# A nanobody against an anti-sigma factor antagonist

A lysine projects from a helix of the target, an anti-sigma factor antagonist from an Armatimonadota bacterium, placing a positive charge beside a patch of isoleucine, leucine and glycine. All structures and outcomes here are a prediction model's expectations, not measurements, and real binding may differ.

Target sequence: MNLRVEVDRDMPSPEMVIVRVEGEVDVYTSPRLKQEIVEQLNDGKTRIIVDLNSVEYLDSTALGVLIGGLKRARERGGDLQLICNNARILRIFEITGLTRIFQIHRSREEALAAPR

Starting nanobody: QVQLQESGGGLVQPGGSLRLSCAASGLLSPLAVMGWFRQAPGKEREFVAMIIRSVVYTDYADSVKGRFTISRDNGKNTVYLQMDSLKPEDTAVYYCAALQKPTLEWYRPEEYDSWGQGTQVTVSS

Modelled complex:
């Protein structure tokens, strides 16, 4: 089970960060994603964007990590948003109703253009 | 329509333990939130703990973190609240609640669609 997490801090604002996720996010790999989100929040990032375009698989544990990350960001007055243009992954958010609580952009360009 | 039935309340000494159960009947959505709230005499109903039905996520009020544990039965629509290291301040009627719509406002009782009748927990020496 392979997961890569890359952090991109080359952003228009110092409070922004993109966390790019590749591979499978499940019970075995999701702790790494959780740790990265928590570290970015502790480093003062208030607008975290999780890029899911290279994710091949998400399970219920992965969804829990994202929900927890969103809550943690909101408690600090920030937000956690998603980038996803993969129809299979997007369908998971649609079926579960998570599109009602996450702002999901189709591209990096959309995410960076969105007002904060 | 979801119906909720709590059980497991009672009288216990400080430092003791109780386990509450909440059985749900009816259809719950995959992201239904199951929550525990409590109400002491003369106070407003306050959040205790929540679990999301289909994802691995739980949260707790600060006053109970480390002492209370929410869990669910994998094969049934039953949630549990394990209450350890009980204090007199935990004395209250405990309510189970269900919230069908996904929201981050699961700490607010007014967001919940269904409520149980409550079970009394009394912590006194």
């Amino acid at each position: 089970m392979n997961l890569r997490v890359e952090v991109d801090r080359d952003m228009p604002s110092p409070e922004m960060v993109i966390v790019r996720v590749e591979g499978e996010v499940d019970v075995y790999t999701s702790p790494r994603l959780k740790q990265e989100i928590v570290e970015q929040l502790n480093d003062g990032k208030t607008r975290i964007i999780v890029d899911l375009n290279s994710v091949e698989y998400l399970d219920s544990t992965a969804l829990g990590v994202l929900i927890g990350g969103l809550k943690r960001a909101r408690e600090r007055g920030g937000d956690l948003q998603l980038i996803c243009n993969n129809a299979r992954i997007l369908r998971i958010f649609e079926i579960t109703g998570l599109t009602r609580i996450f702002q999901i952009h189709r591209s990096r360009e959309e995410a960076l253009a969105a007002p904060r | 329509q979801v119906q909720l039935q709590e059980s497991g309340g009672g009288l216990v000494q400080p430092g003791g333990s109780l386990r509450l159960s909440c059985a749900a009947s009816g259809l719950l959505s995959p992201l239904a939130v199951m929550g525990w709230f409590r109400q002491a005499p003369g106070k407003e109903r306050e959040f205790v703990a929540m679990i999301i039905r289909s994802v691995v996520y739980t949260d707790y009020a600060d006053s109970v973190k480390g002492r209370f544990t929410i869990s669910r039965d994998n094969g049934k629509n039953t949630v549990y609240l394990q209450m350890d290291s009980l204090k007199p301040e935990d004395t209250a009627v405990y309510y189970c609640a269900a919230l069908q719509k996904p929201t981050l406002e699961w700490y607010r009782p007014e967001e919940y669609d269904s409520w149980g009748q409550g079970t009394q927990v009394t912590v006194s020496s």

Numbering is sequential along each chain and follows no antibody scheme. That lysine, target Lys71, forms a salt bridge with Asp59 in the binder's CDR2, a loop that also covers target Ser60 to Gly68. In CDR3, Trp106 lies against target Ile67 and Lys71, while Leu31 in CDR1 meets target Thr96 to Leu98. Each variant is built from and compared with the parent, the best design so far.

## 1. Ile52Val/Ser54Gln/Val56Leu

Ile52Val/Ser54Gln/Val56Leu is disfavored by the calculation. In the parent, Ile52 rests on target Ile67, Ser54 grazes target Ser60, and Val56 touches target Thr61 while making a backbone-to-backbone hydrogen bond with Ser60. The variant cannot be placed reliably, so its contacts are unknown and no single substitution can be blamed.

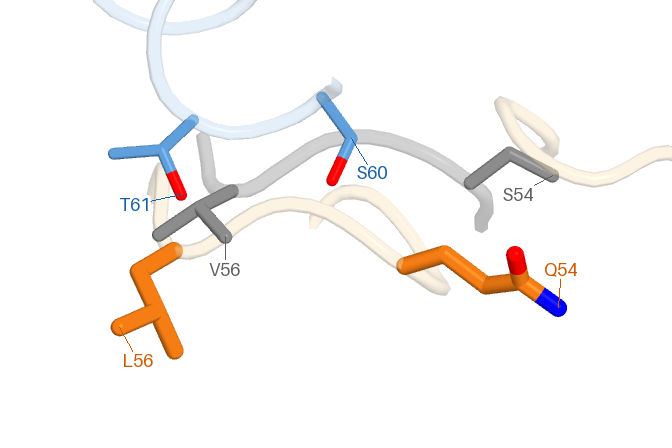
Binder Val56Leu and Ser54Gln, with old side chains in gray and new ones in orange, are shown beside target Ser60 and Thr61 in blue. Dashes in these pictures mark polar contacts in a single prediction; the description keeps to bonds found in a majority of the models.

## 2. Val55Arg/Val56His/Leu104Trp

Val55Arg/Val56His/Leu104Trp is predicted to destabilize the complex greatly. The parent's Val55 sits against target Leu63 and Ile67, and its Leu104 against target Leu70 and Arg74. All three replacements are larger, and arginine brings charge to a nonpolar patch. Crowding or charge burial is plausible, but there is no dependable pose to confirm either.

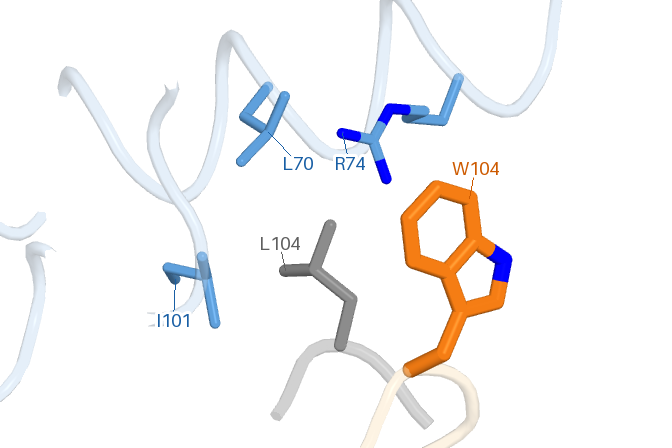
Binder Leu104Trp is overlaid on the parent's pose, with target Leu70, Arg74 and Ile101.

## 3. Ser54Leu

Ser54Leu is favored by the calculation and becomes the parent. Leucine, like serine, only grazes target Ser60. Elsewhere, binder Tyr57 loses contact with target Ile67, and binder Asp59 loses its salt bridge to target Lys71. These contacts do not explain the gain.

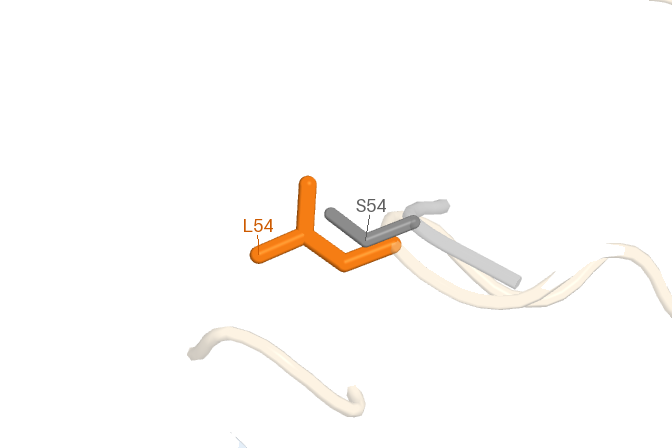
Binder Ser54Leu is shown with no target residue near enough to draw.

## 4. Leu31Gly

Leu31Gly is far superior by the score and is carried forward. Leucine lies against target Thr96, Gly97 and Leu98, whereas glycine just brushes Thr96. Binder Pro30 now reaches target Ile95, Tyr57 regains target Ile67, and binder Lys101 approaches the like charge of target Arg100. Binder Ile52 and Val55 no longer press on target Ile67, nor Pro102 on target Arg100.

Changes across all three loops suggest that removing the side chain, or freeing the backbone, lets the nanobody settle differently. A residue can make contacts and still hinder the overall fit.

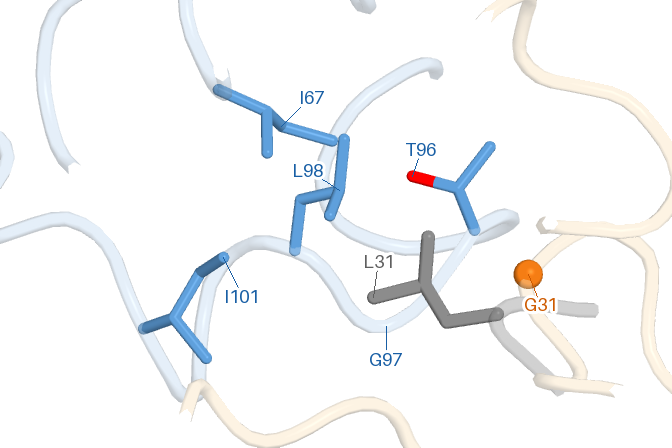
Binder Leu31Gly appears with target Ile67, Thr96, Gly97, Leu98 and Ile101.

## 5. Pro30Arg

Pro30Arg is computed to be unfavorable. Proline contacts target Ile95 and Thr96, while arginine keeps only Ile95. A compact, rigid ring probably suits this uncharged spot better than a long, charged chain, and may also steady the loop beside binder Gly31.

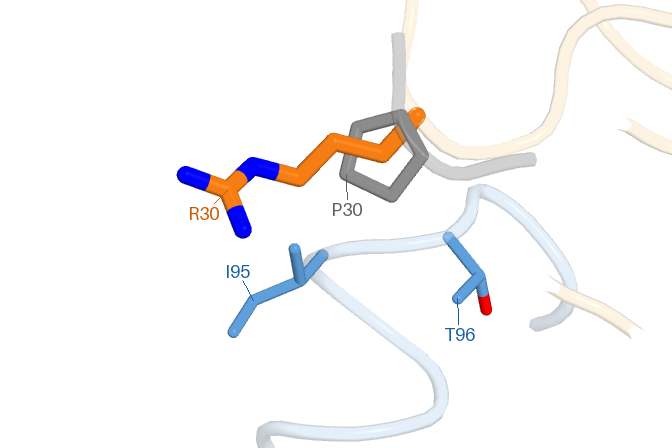
Binder Pro30Arg is shown next to target Ile95 and Thr96.

## 6. Leu54Ile/Tyr57Glu/Pro102Val

The calculation strongly disfavors Leu54Ile/Tyr57Glu/Pro102Val, and no trustworthy pose emerges. The parent's Tyr57 covers target Gly64, Ile67 and Gly68, and its Pro102 meets target Gly97 and Leu98. Glycines leave a flat stretch of helix that suits a ring, so glutamate may be a poor match, although its effect is not isolated.

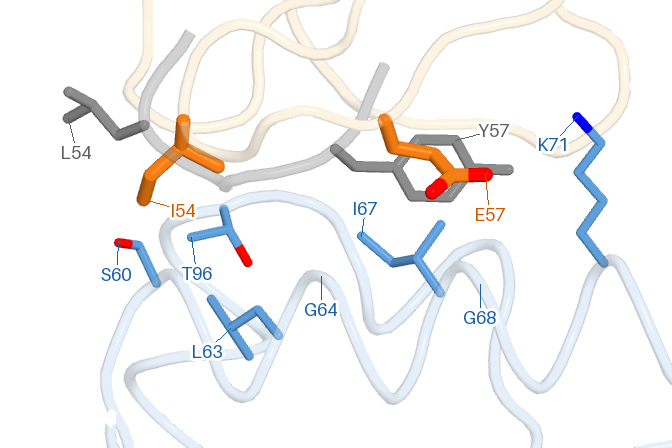
Binder Tyr57Glu and Leu54Ile are drawn with target residues including Ser60, Gly64, Ile67 and Gly68.

## 7. Pro30Val/Gly31Ser/Tyr57Phe

By the score, Pro30Val/Gly31Ser/Tyr57Phe is far inferior. Binder Val30 keeps target Ile95 but loses Thr96, while binder Ser31 touches Thr96 and hydrogen bonds to its backbone. Binder Phe57 retains target Ile67 and Gly68 but not Gly64, and Asp59 gains contact with target Lys71. The new hydrogen bond is evidently not enough. Disturbing the Pro30–Gly31 segment may be costly, but the three effects cannot be separated.

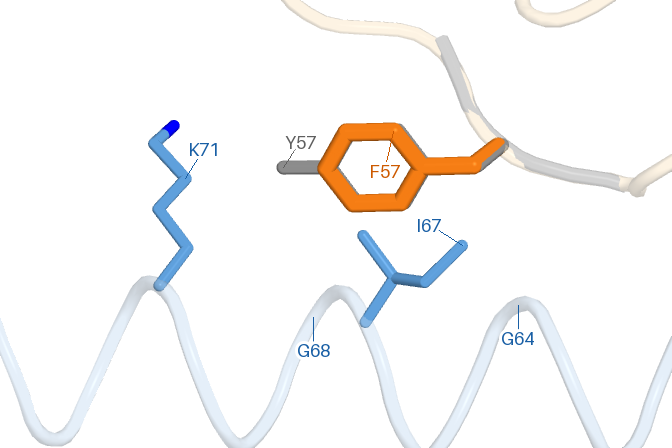
Binder Tyr57Phe is shown with target Gly64, Ile67, Gly68 and Lys71.

## 8. Tyr57Phe/Lys101Gln/Leu104Met

Tyr57Phe/Lys101Gln/Leu104Met is predicted to stabilize the complex, and all three substitutions pass into the parent. Binder Gln101 hydrogen bonds to target Arg100, where lysine had put two positive charges close together. Binder Met104 keeps target Leu70 and Ile101 and trades Arg74 for Lys71. Phe57 again covers target Ile67 and Gly68 without Gly64.

Relief of repulsion is a reasonable explanation, though no substitution is tested alone here. Phenylalanine has now appeared in both a favored and a disfavored variant, leaving its own effect unknown.

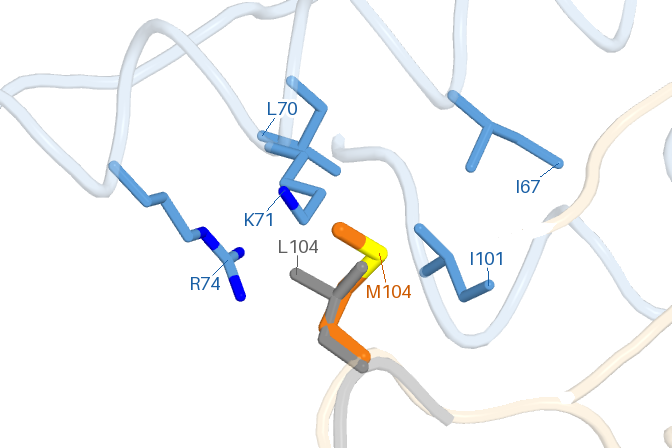
Binder Leu104Met appears among target Ile67, Leu70, Lys71, Arg74 and Ile101.

## 9. Phe57Ile

Phe57Ile is computed to be highly unfavorable. The parent's ring lies over target Ile67 and Gly68, whereas the variant has no reliable placement. Both side chains are hydrophobic, so this single substitution points to shape: branched isoleucine probably cannot cover the helix as a flat ring does.

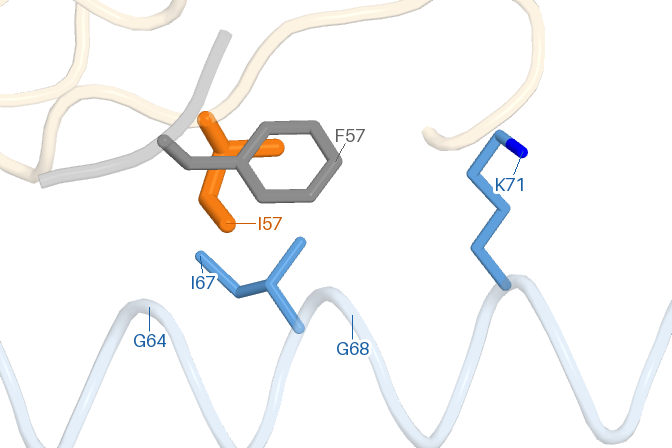
Binder Phe57Ile is drawn beside target Gly64, Ile67, Gly68 and Lys71.

## 10. Gln101Thr

Gln101Thr is essentially neutral by the score, so the parent keeps glutamine. Threonine touches target Arg100 without the hydrogen bond. Binder Phe57 gains target Gly64, and Pro102 loses target Ile101. The hydrogen bond thus looks dispensable, and avoiding a positive charge may matter more here.

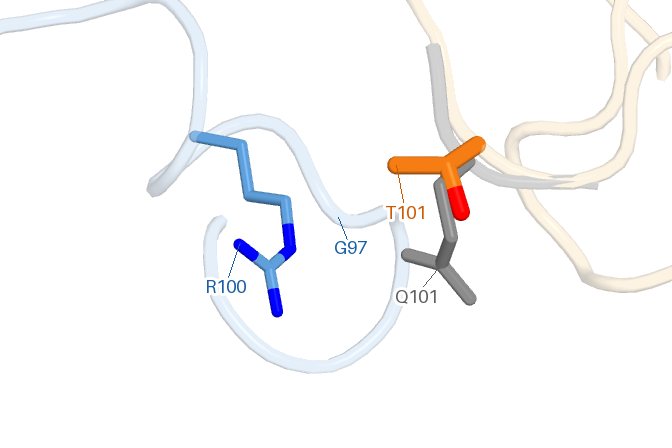
Binder Gln101Thr is shown with target Gly97 and Arg100.

## 11. Pro30Ala/Phe57Pro/Pro102Ser

Pro30Ala/Phe57Pro/Pro102Ser is heavily disfavored by the calculation, and its pose is uncertain. It removes the binder's rings from target Ile95 and Thr96, from Ile67 and Gly68, and from Gly97 and Ile101, respectively. Losing the aromatic ring might suffice, though moving prolines could also reshape the loops.

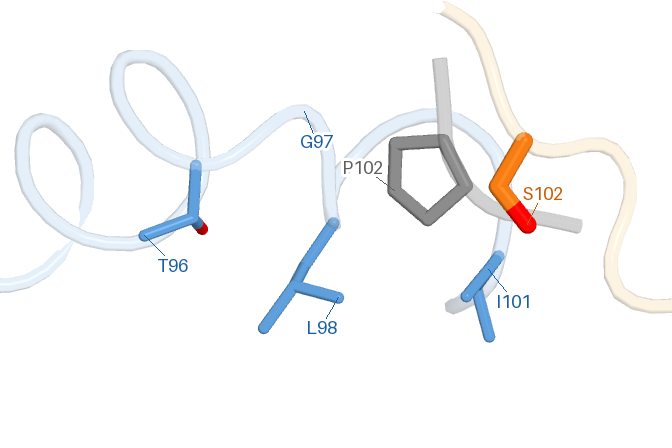
Binder Pro102Ser is superimposed on the parent's pose, with target Thr96, Gly97, Leu98 and Ile101.

## 12. Ile52Thr

Ile52Thr is inferior by the score. Isoleucine only skims target Ile67, and threonine makes no persistent target contact. Binder Val55 gains target Ile67 and Thr96, and Met104 gains target Ile67, but Pro30 loses target Thr96. The contacts give no clear reason, though isoleucine may support neighboring binder side chains better than the smaller, polar threonine.

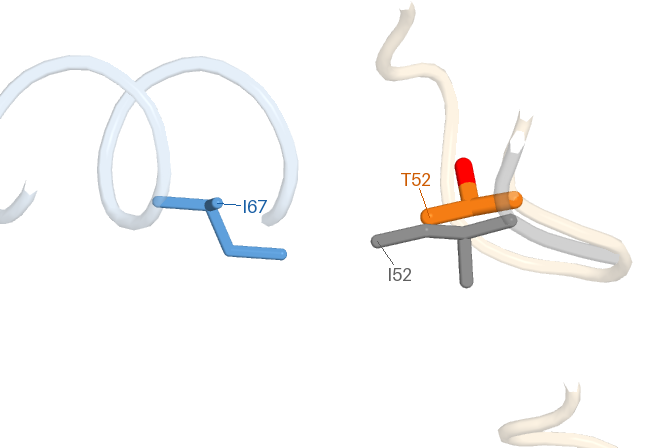
Binder Ile52Thr appears with target Ile67.

## 13. Gly31Lys/Asp59Tyr/Pro102Tyr

A large destabilization is predicted for Gly31Lys/Asp59Tyr/Pro102Tyr. In the current parent, Asp59 again forms a salt bridge with target Lys71, which tyrosine cannot supply. The other substitutions add bulk near target Thr96 and Gly97. Either lost charge pairing or crowding could contribute, but the variant yields no credible pose to inspect.

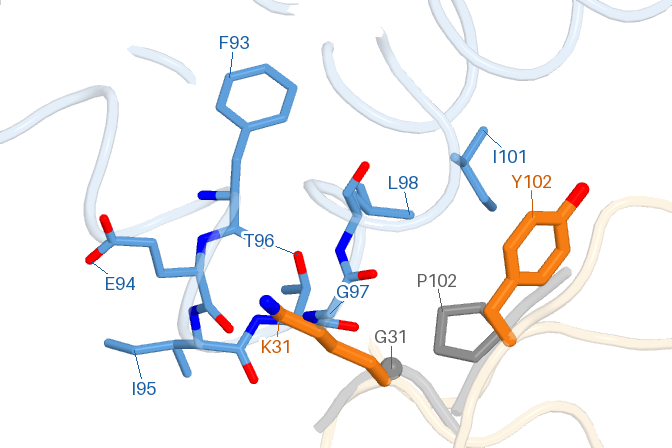
Binder Pro102Tyr and Gly31Lys are overlaid on the parent's pose, with target Phe93 through Leu98 and Ile101.

## 14. Thr103Phe

The calculation disfavors Thr103Phe. Both side chains make only glancing contact with target Ile101, while binder Pro30 loses target Thr96 and Pro102 loses target Ile101. The added ring seems to disturb existing packing without contributing any of its own.

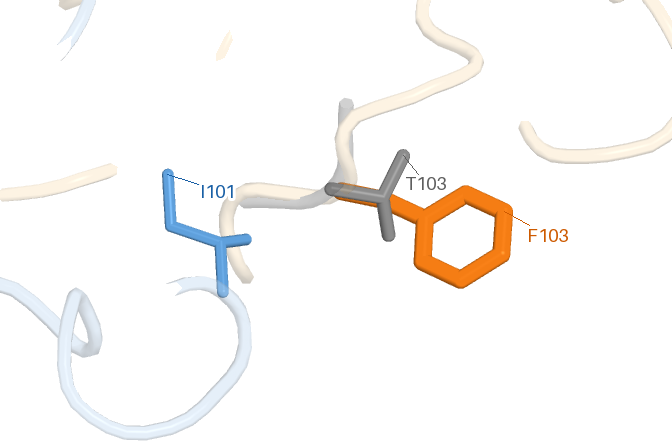
Binder Thr103Phe is drawn with target Ile101.

## 15. Phe57Val/Asp59Glu/Thr103Ile

Phe57Val/Asp59Glu/Thr103Ile is computed to be very unfavorable and cannot be positioned with confidence. Valine removes the ring over target Ile67 and Gly68, glutamate lengthens the partner of target Lys71, and isoleucine enlarges a residue that hardly reaches target Ile101. The result resembles that of Phe57Ile, so it says little about glutamate alone.

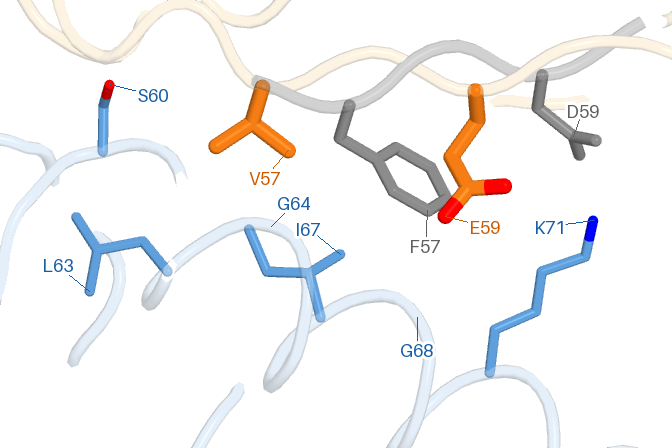
Binder Phe57Val and Asp59Glu are shown with target residues including Gly64, Ile67, Gly68 and Lys71.

## The final design

Variant 8 is the best overall, carrying Leu31Gly/Ser54Leu/Tyr57Phe/Lys101Gln/Leu104Met. It is far superior to the start by the score, and its interface is predicted with confidence.

Final sequence: QVQLQESGGGLVQPGGSLRLSCAASGLLSPGAVMGWFRQAPGKEREFVAMIIRLVVFTDYADSVKGRFTISRDNGKNTVYLQMDSLKPEDTAVYYCAALQQPTMEWYRPEEYDSWGQGTQVTVSS

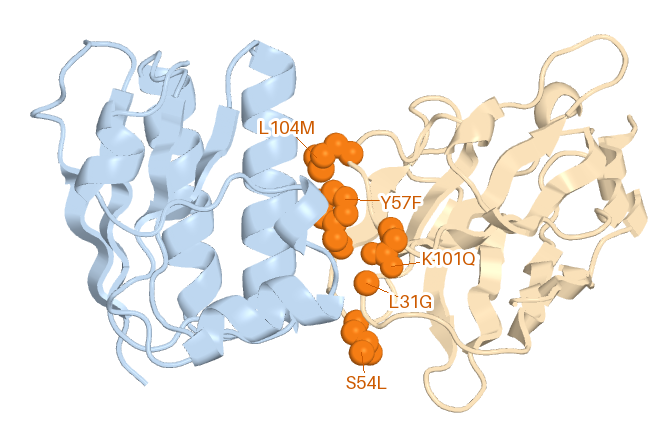
The whole final complex shows the target in pale blue, the binder in pale orange and the side chains that differ from the start as orange spheres.

## What the target wants

The predictions favor an aromatic ring at binder position 57, over target Ile67 and Gly68. Around it, binder Val55 meets target Leu63, the Val56 backbone bonds to target Ser60, and Met104 and Trp106 supply nonpolar surface near target Lys71, which pairs with the binder's acidic Asp59. None of these supporting positions is tested alone.

Near target Ile95 to Ile101, the predictions favor compact binder residues: proline at 30, glycine at 31, threonine over phenylalanine at 103 and, less certainly, proline at 102. A neutral polar residue at binder position 101 appears to suit target Arg100. Binder Ile52 and Leu54 are preferred to the small polar alternatives despite little direct contact. The calculations argue against losing the ring at 57, adding bulk at 30 or 31 and, more tentatively, placing positive charge beside target Arg100.